Interviewer: The target, a four helix bundle protein from Salinimicrobium marinum, offers a helical surface where greasy and charged side chains lie close together. How does a binder displace water there without leaving polar groups unpaired?

The target sequence is: MSDWSSTIKRRQVHNFQNLKIWQKAMDIAEQTYLTSSEFPKQEKYGLTDQIRRSAVSVPSHIAEGAVRNTDGEFRNFFGIASGSSKELLSQMILSHRLNMISKDKI

The starting minibinder, 91 residues long, is: MSELERRLSELVEELEEAAEDEENSEEVRFLMSQLSIVAKIYELINELLDEAAEKGSPEERKEFKKQAREVYKLIEKVLEVLREELEEIAQ

Predicted structure:
């Protein structure tokens, strides 16, 4: 009886944690949309669009993993979140490099 | 606590102080917005690592730590870029 109750409590903790993780991913997506409106105008071929897609990918895949509700899904979920985060960070670095090149033209 | 967390906090303080100079405040606020994204990614990865420590096999936990370290390295590079941009604004 207490072992079954402990199992239920552990699942409730993971579901609550998934909600917090999903909310943080949504905050990243929202902040990215707001910030990307101010990215350099020379970025004309979709770096802004790619940054926005990377940011949205995180909460979308977290929600999908939570629905599947298996322990194996957490591994996949971590991989997607970390991969999308690396992509977004790399795209931010590229944005600065392109802006620095444009500054030299003045 | 961690060296990366300390560097994040220091850059937040430097940007907030620089934002008080209205001459460059729009550019500084843009850097602050970018740093906010970076800080949120840092927090997300930390929470995912905590979850993985409870659920993963030793091999899975090792892989998750490797992936997190790759994200942290990119965060450090973004912090360096944002600091360089701030120093250029201050000139």
């Amino acid at each position: 009886m207490s072992d079954w109750s402990s199992t239920i409590k552990r699942r409730q903790v993971h579901n609550f944690q998934n909600l917090k993780i999903w909310q943080k991913a949504m905050d990243i997506a929202e902040q990215t949309y707001l910030t990307s409106s101010e990215f350099p105008k020379q970025e004309k071929y979709g770096l802004t669009d790619q940054i926005r897609r990377s940011a949205v990918s995180v909460p979308s895949h977290i929600a999908e993993g939570a629905v599947r509700n298996t322990d194996g899904e957490f591994r996949n979920f971590f991989g997607i979140a970390s991969g999308s985060s690396k992509e977004l960070l790399s795209q931010m670095i590229l944005s600065h490099r392109l802006n620095m090149i444009s500054k030299d033209k003045i | 606590m961690s060296e990366l967390e300390r560097r994040l906090s220091e850059l937040v303080e430097e940007l907030e102080e620089a934002a008080e100079d209205e001459e460059n405040s729009e550019e500084v606020r843009f850097l602050m917005s970018q740093l906010s994204i970076v800080a949120k990614i840092y927090e997300l990865i930390n929470e995912l690592l905590d979850e993985a420590a409870e659920k993963g096999s030793p091999e899975e936990r090792k892989e998750f730590k490797k992936q997190a370290r790759e994200v942290y390295k990119l965060i450090e590079k973004v912090l360096e870029v944002l600091r360089e941009e701030l120093e250029e604004i201050a000139q």

Designer: It lays its second and third helices against that surface. Every structure and effect here comes from a computed assessment of the interface, not from measurement. Mutations are always the binder's, and the residues they touch are the target's.

Interviewer: Binder Ile41 touches Ile28, Leu88 and Leu89, and binder Leu44 touches Ile28. Do I41W and L44M destabilize the association?

Designer: Yes, predicted stability falls sharply, and no reliable pose emerges. Tryptophan may be too bulky here.

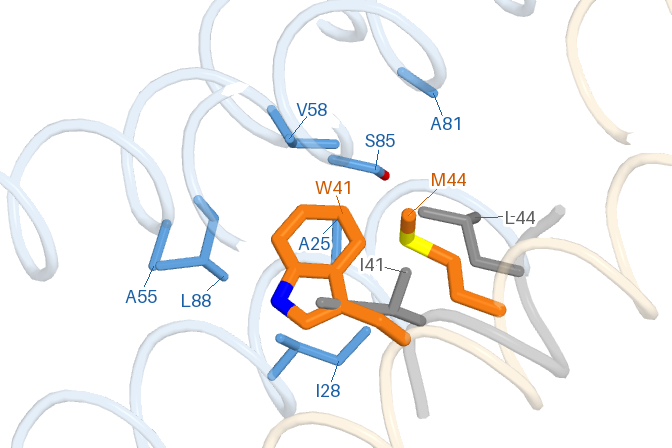
I41W and L44M near target Ile28 and Leu88, with old side chains gray, new ones orange and target residues blue. In every panel, a dashed line is a polar contact in that particular model; some don't hold up in repeat predictions, and the text doesn't count them.

Interviewer: What do S33G and K55Y do to affinity? The serine rests on Thr35, and the lysine grazes His14.

Designer: They raise predicted affinity, making this the working design. Glycine's backbone hydrogen-bonds to Thr35 and tyrosine lies against His14; either could help.

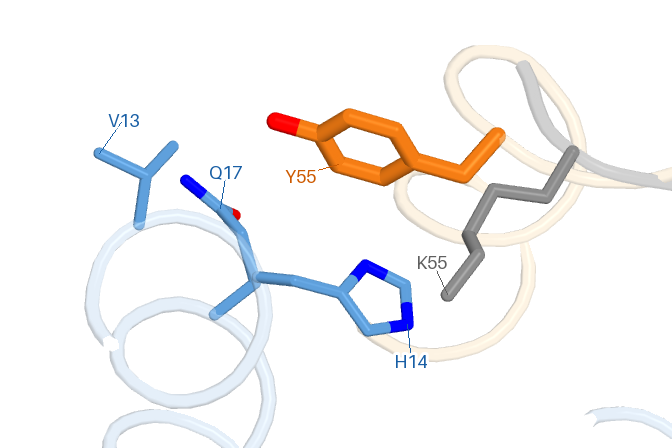
K55Y near target His14, with the old binder laid onto the new pose.

Interviewer: Do I41T and V71A make it stick better? They shrink the side chain facing Ile28, Leu88 and Leu89, and another facing Lys86.

Designer: No, predicted binding stays roughly level. Threonine keeps only Leu89 and alanine still reaches Lys86, so smaller residues seem tolerated.

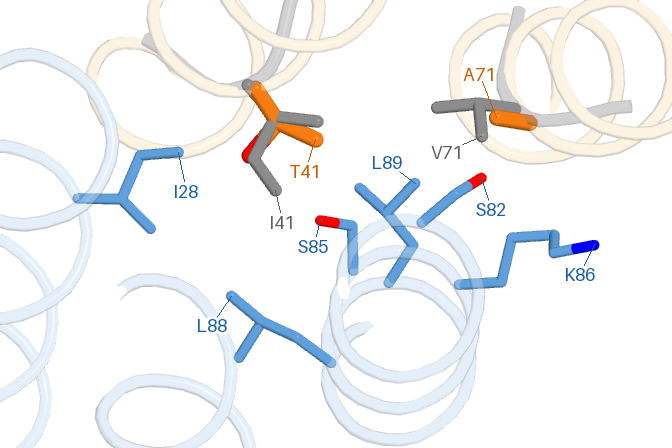
I41T and V71A near target Ile28, Lys86 and Leu89.

Interviewer: Do Q67E, E70Y, K77R and L82F loosen the complex? Glutamine skims Phe78, glutamate pairs with Lys86, lysine meets Ile93, and leucine grazes His96.

Designer: Yes, the modelled complex is less stable. Binder Glu67 takes over the Lys86 salt bridge, but the other new side chains hardly reach the target, which may explain the loss.

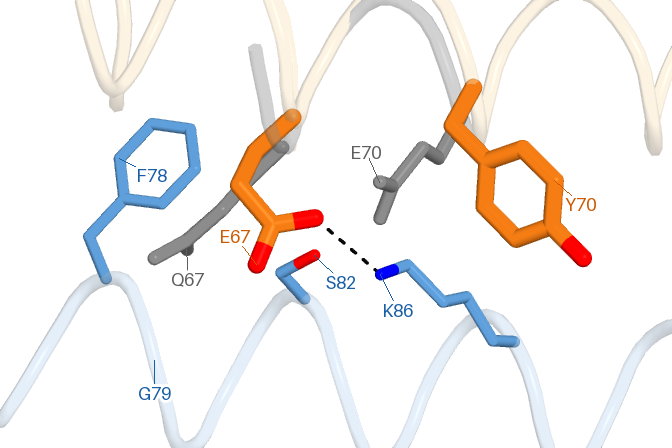
Q67E and E70Y near target Phe78 and Lys86.

Interviewer: Binder Ile37 nestles among Gln31, Thr32, Thr35 and Met92, while its valines 38, 71 and 81 meet Met92, Lys86 and His96 respectively. How do I37N, V38W, V71E and V81N affect affinity?

Designer: Predicted affinity drops steeply, and the pose shifts. Tryptophan adds packing and glutamate pairs with Lys86, but both asparagines largely disengage. Lost hydrophobic contact probably contributes.

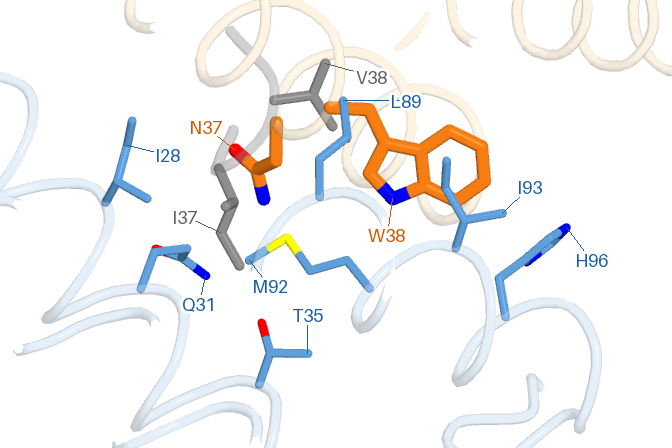
I37N and V38W near target Gln31, Thr35 and Met92.

Interviewer: Do F30V and L74I improve binding? Phenylalanine covers Thr35, Glu38 and Phe39; leucine covers Lys86 and Leu89.

Designer: No, computed binding is about the same. Valine finds Glu38 and Ile101, and isoleucine keeps leucine's partners, apparently an adequate exchange.

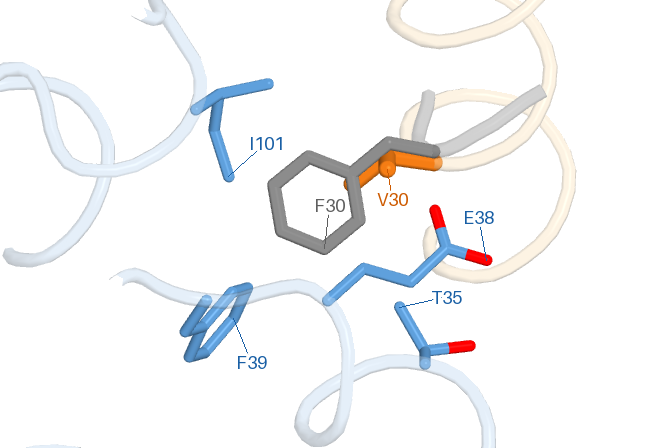
F30V near target Glu38, Phe39 and Ile101.

Interviewer: Do F30I, Q34V, L48D and F64L weaken the association? Besides that same phenylalanine, they replace a glutamine bonded to His96, a leucine on Ile21 and Phe78, and a phenylalanine on Arg75 and Phe78.

Designer: Yes, severely in the prediction, which finds no dependable pose. Placing aspartate against a greasy patch is one plausible cause.

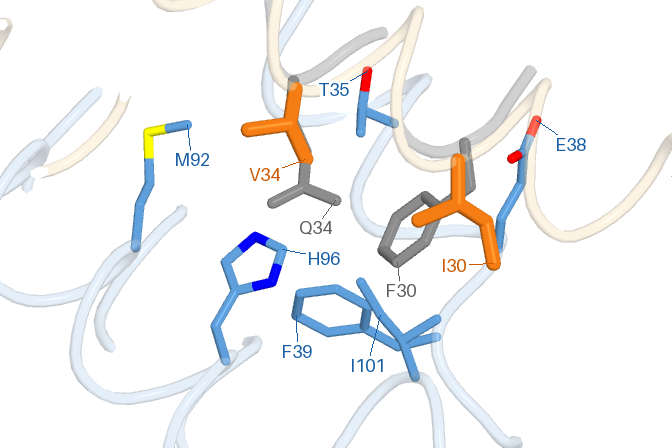
F30I and Q34V near target Phe39 and His96, with the mutant laid onto the earlier design's pose.

Interviewer: What happens to affinity with I41M, E51V, E70W and L74M? The old residues' partners include Ile28, Phe74, Lys86 and Leu89, in that order.

Designer: It is predicted to fall. Valine gains hydrophobic neighbors, but binder Met41 loses Ile28 and tryptophan cannot form the Lys86 salt bridge. Those losses may outweigh the gain.

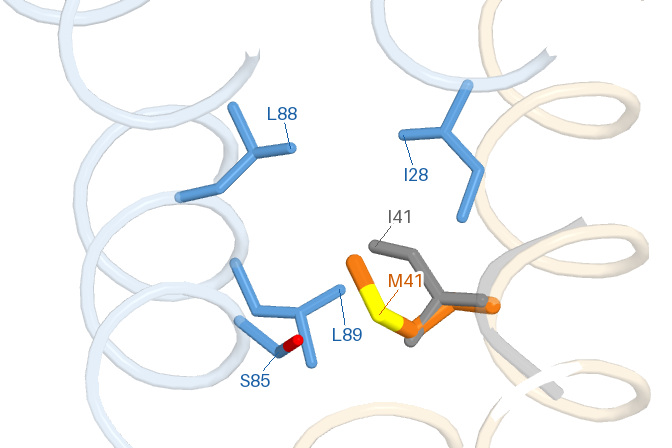
I41M near target Ile28, Ser85 and Leu88.

Interviewer: Does it stick better with L44F, E47D, I75A and V81L? Leucine touches Ile21, Lys24 and Ile28; glutamate touches Lys20, Ile21 and Lys24; isoleucine meets Leu89; valine meets His96.

Designer: Yes, predicted binding improves, and this becomes the working design. Phenylalanine extends to Ala25, Val58 and Ala81, aspartate pairs with Lys24, and the new leucine adds Ile93, although alanine nearly loses Leu89. Broader packing and the charge pair may both help.

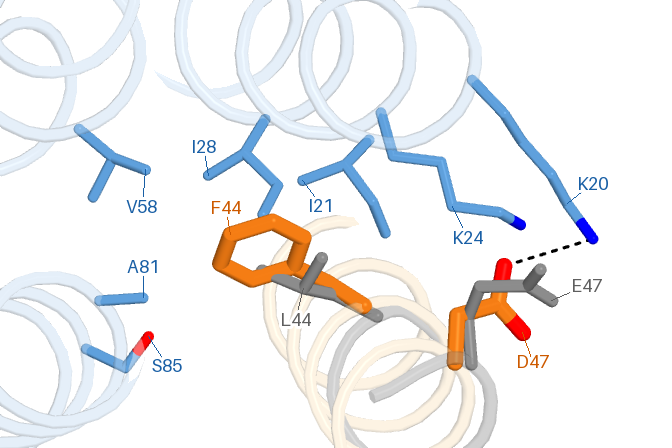
L44F and E47D near target Lys24, Val58 and Ala81.

Interviewer: F44L removes that far-reaching ring, and A68N replaces an alanine grazing Phe78. Is this mutant's complex less stable?

Designer: No, modelled stability is similar. Leucine meets Ile21, Ile28 and Ile62, and asparagine hydrogen-bonds to Ser82. Perhaps the ring is dispensable, or the new bond compensates.

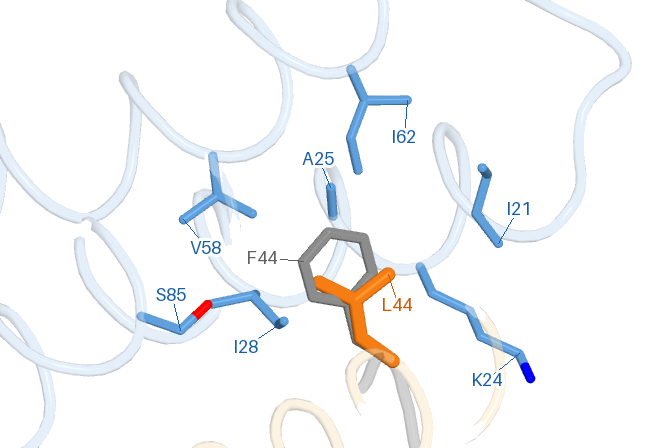
F44L near target Ile21, Ile28 and Ile62.

Interviewer: What do F30V, V38T, E70K and L81M do to affinity? Phenylalanine covers the Phe39 patch, valine skims Leu89, glutamate pairs with Lys86, and leucine meets Ile93 and His96.

Designer: Expected affinity holds steady. The new valine keeps Phe39, threonine meets Leu89, and methionine retains leucine's partners. Lysine puts a like charge beside Lys86, suggesting that salt bridge is not essential.

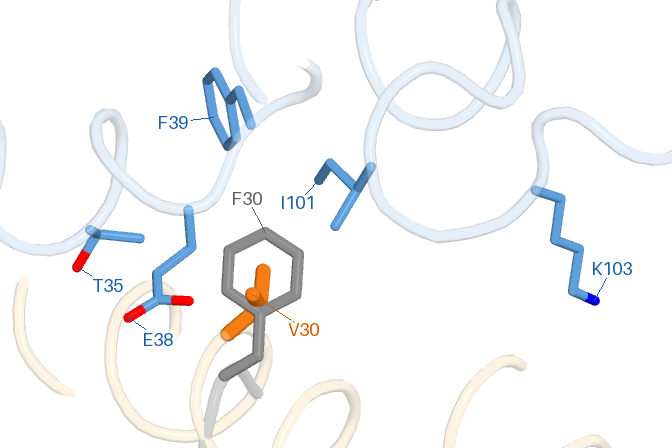
F30V near target Glu38 and Phe39.

Interviewer: Do F30Y, I37D, F64W and K77R help it bind? The original residues sit against Phe39, Met92, Phe78 and Ile93 respectively, among others.

Designer: No, predicted binding is far worse. Aspartate hydrogen-bonds to Thr35 but presumably pays heavily to shed water. Tyrosine keeps only Glu38, tryptophan preserves the old contacts, and arginine approaches the positive Arg97.

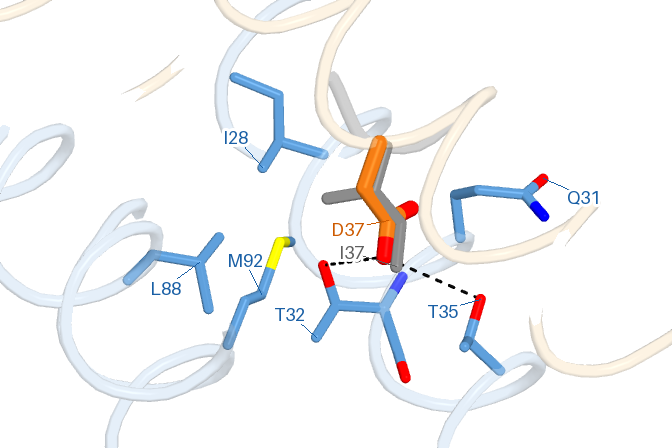
I37D near target Gln31, Thr35 and Met92.

Interviewer: Do I37K and A52T destabilize the association? That isoleucine lies between Thr35 and Met92, and the alanine touches Phe74.

Designer: Yes, computed stability falls greatly. Lysine keeps most of the neighbors and bonds to Thr35, while threonine moves to Phe78. Contacts alone don't explain this; burying a charge might.

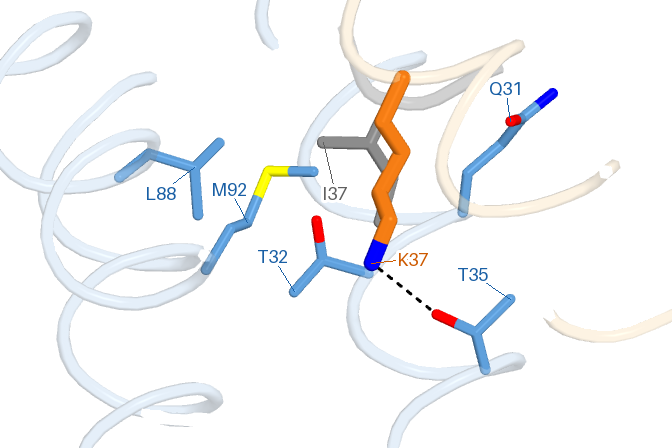
I37K near target Thr32, Thr35 and Met92.

Interviewer: How do Q34W and D47E change affinity? Glutamine touches Met92 and bonds to His96; aspartate pairs with Lys24.

Designer: No meaningful change is predicted. Tryptophan spreads across Thr35, Phe39, Met92, Ser95 and Ile101, and glutamate pairs with Lys20. The added packing may merely offset the lost hydrogen bond.

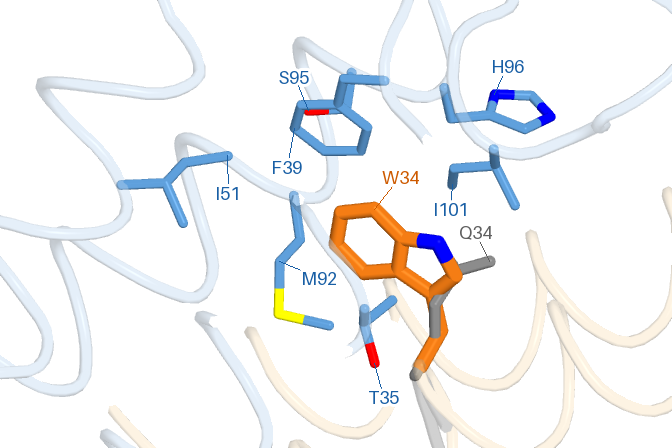
Q34W near target Phe39, Met92 and His96.

Interviewer: Is binding better with Q34I, F64H, L74E and L81N? They replace that glutamine, a phenylalanine on Phe74, Arg75 and Phe78, and leucines on Leu89 and Ile93.

Designer: No, it is predicted to be much worse, with a shifted pose. Isoleucine keeps Met92 and glutamate pairs with Lys86, but histidine and asparagine mostly lose contact. The third helix probably needs its greasy face.

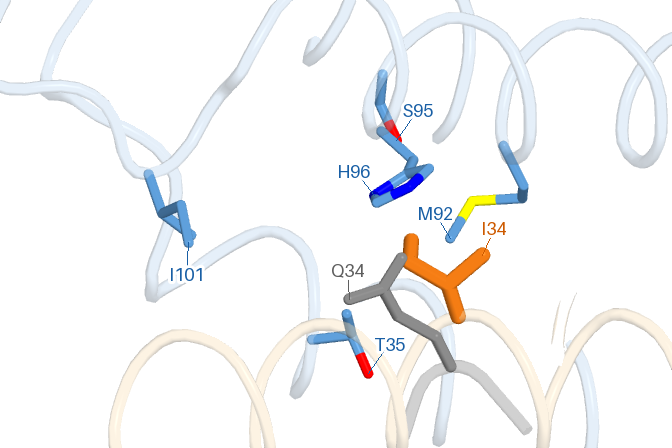
Q34I near target Met92 and His96.

Interviewer: Do L48A, E54T, Y55L and E85A make the complex less stable? Leucine contacts Ile21, Phe77 and Phe78, and tyrosine grazes His14 and Asp71. Binder Glu54 has no steady partner, and binder Glu85 skims His96.

Designer: No, predicted stability rises, giving a new working design. Binder Leu55 rests on Arg75 and hydrogen-bonds to it through the backbone, while binder Ala48 makes little contact. The helix may settle differently, but no mutation is isolated.

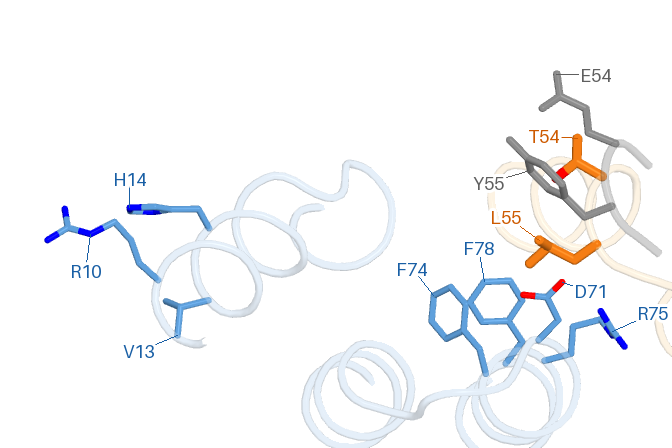
Y55L and E54T near target His14, Phe74 and Arg75.

Interviewer: What do F30L, I45L, L55N and E88Q do to affinity? The first three sites touch the Phe39 patch, Ser82 and Arg75; the last has no lasting contact.

Designer: Modelled affinity stays level. The leucines retain Phe39 and Ser82, and asparagine keeps the backbone bond to Arg75, which may matter more than the side chain.

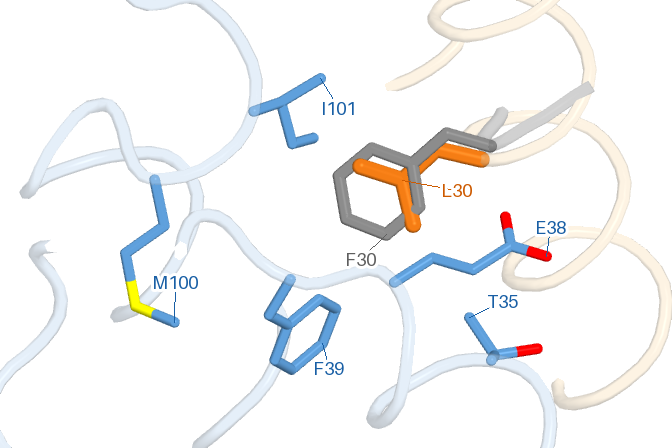
F30L near target Glu38 and Phe39.

Interviewer: Do E27D, I45L, E60Q and E88T tighten binding? Isoleucine touches Ser82, binder Glu60 pairs with Arg75, and the other glutamates lack steady partners.

Designer: No, predicted binding hardly moves. Glutamine hydrogen-bonds to Asn76, possibly making up for the salt bridge, and the others make little or no contact.

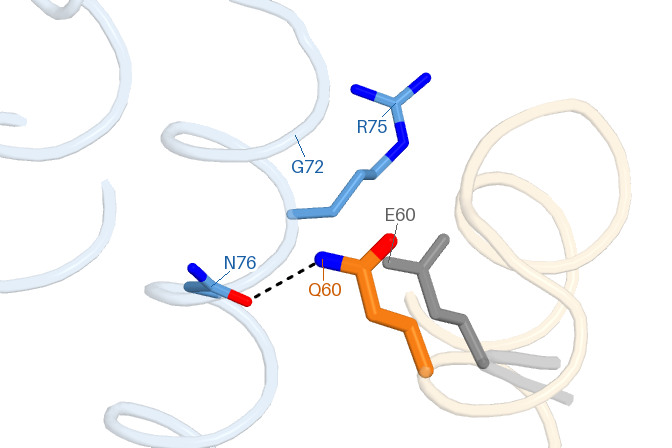
E60Q near target Arg75 and Asn76.

Interviewer: Do I41M, E70I, L82F and E88M weaken the association? Isoleucine contacts Ile28, Leu88 and Leu89, binder Glu70 pairs with Lys86, leucine brushes His96, and binder Glu88 is unpartnered.

Designer: Yes, predicted stability collapses, leaving no trustworthy pose. Methionine may fit poorly at position 41, though it never appears alone.

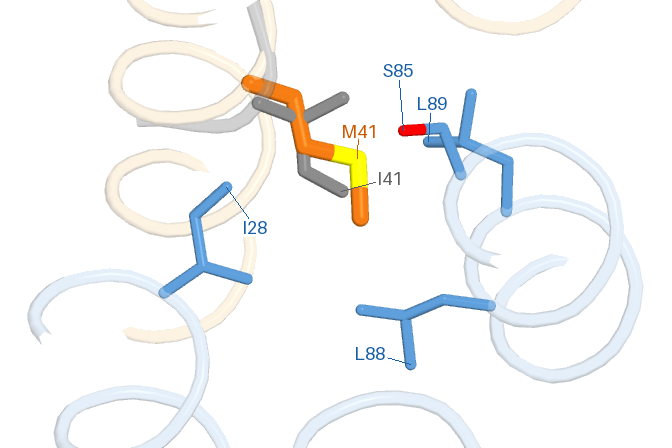
I41M near target Ile28, Leu88 and Leu89.

Interviewer: Which design comes out best?

Designer: The one carrying S33G, L44F, E47D, L48A, E54T, K55L (by way of tyrosine), I75A, V81L and E85A. It has a confidently modelled interface and is predicted to bind far better than the start.

Its sequence is: MSELERRLSELVEELEEAAEDEENSEEVRFLMGQLSIVAKIYEFINDALDEAATLGSPEERKEFKKQAREVYKLAEKVLELLREALEEIAQ

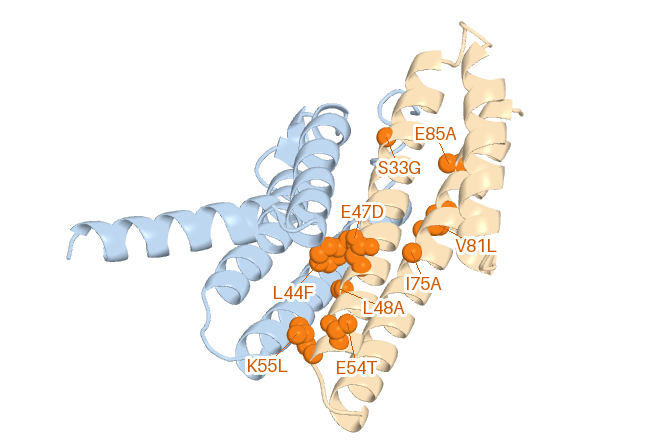
The final complex, with the target pale blue, the binder pale orange and side chains that differ from the start as orange spheres.

Interviewer: What does this target want from a binder?

Designer: The predictions favor a hydrophobic stripe on the binder's second helix: Ile37 against target Thr35 and Met92, Ile41 against target Ile28, Leu88 and Leu89, and phenylalanine or leucine at 44. On the third helix they favor binder Phe64 against target Phe78, and nonpolar residues at 74, 78 and 81 along target Leu89, Ile93 and His96.

Around that core, the favored design has backbone hydrogen bonds at binder positions 33 and 55 and an acid at 47 facing target Lys24. Position 30 accepts smaller hydrophobic residues, and individual salt bridges seem replaceable.

Because mutations come in groups, the warnings are inferences. The predictions disfavor polar or charged residues at 37, tryptophan or methionine at 41, aspartate at 48, and polar replacements across 64, 74 and 81.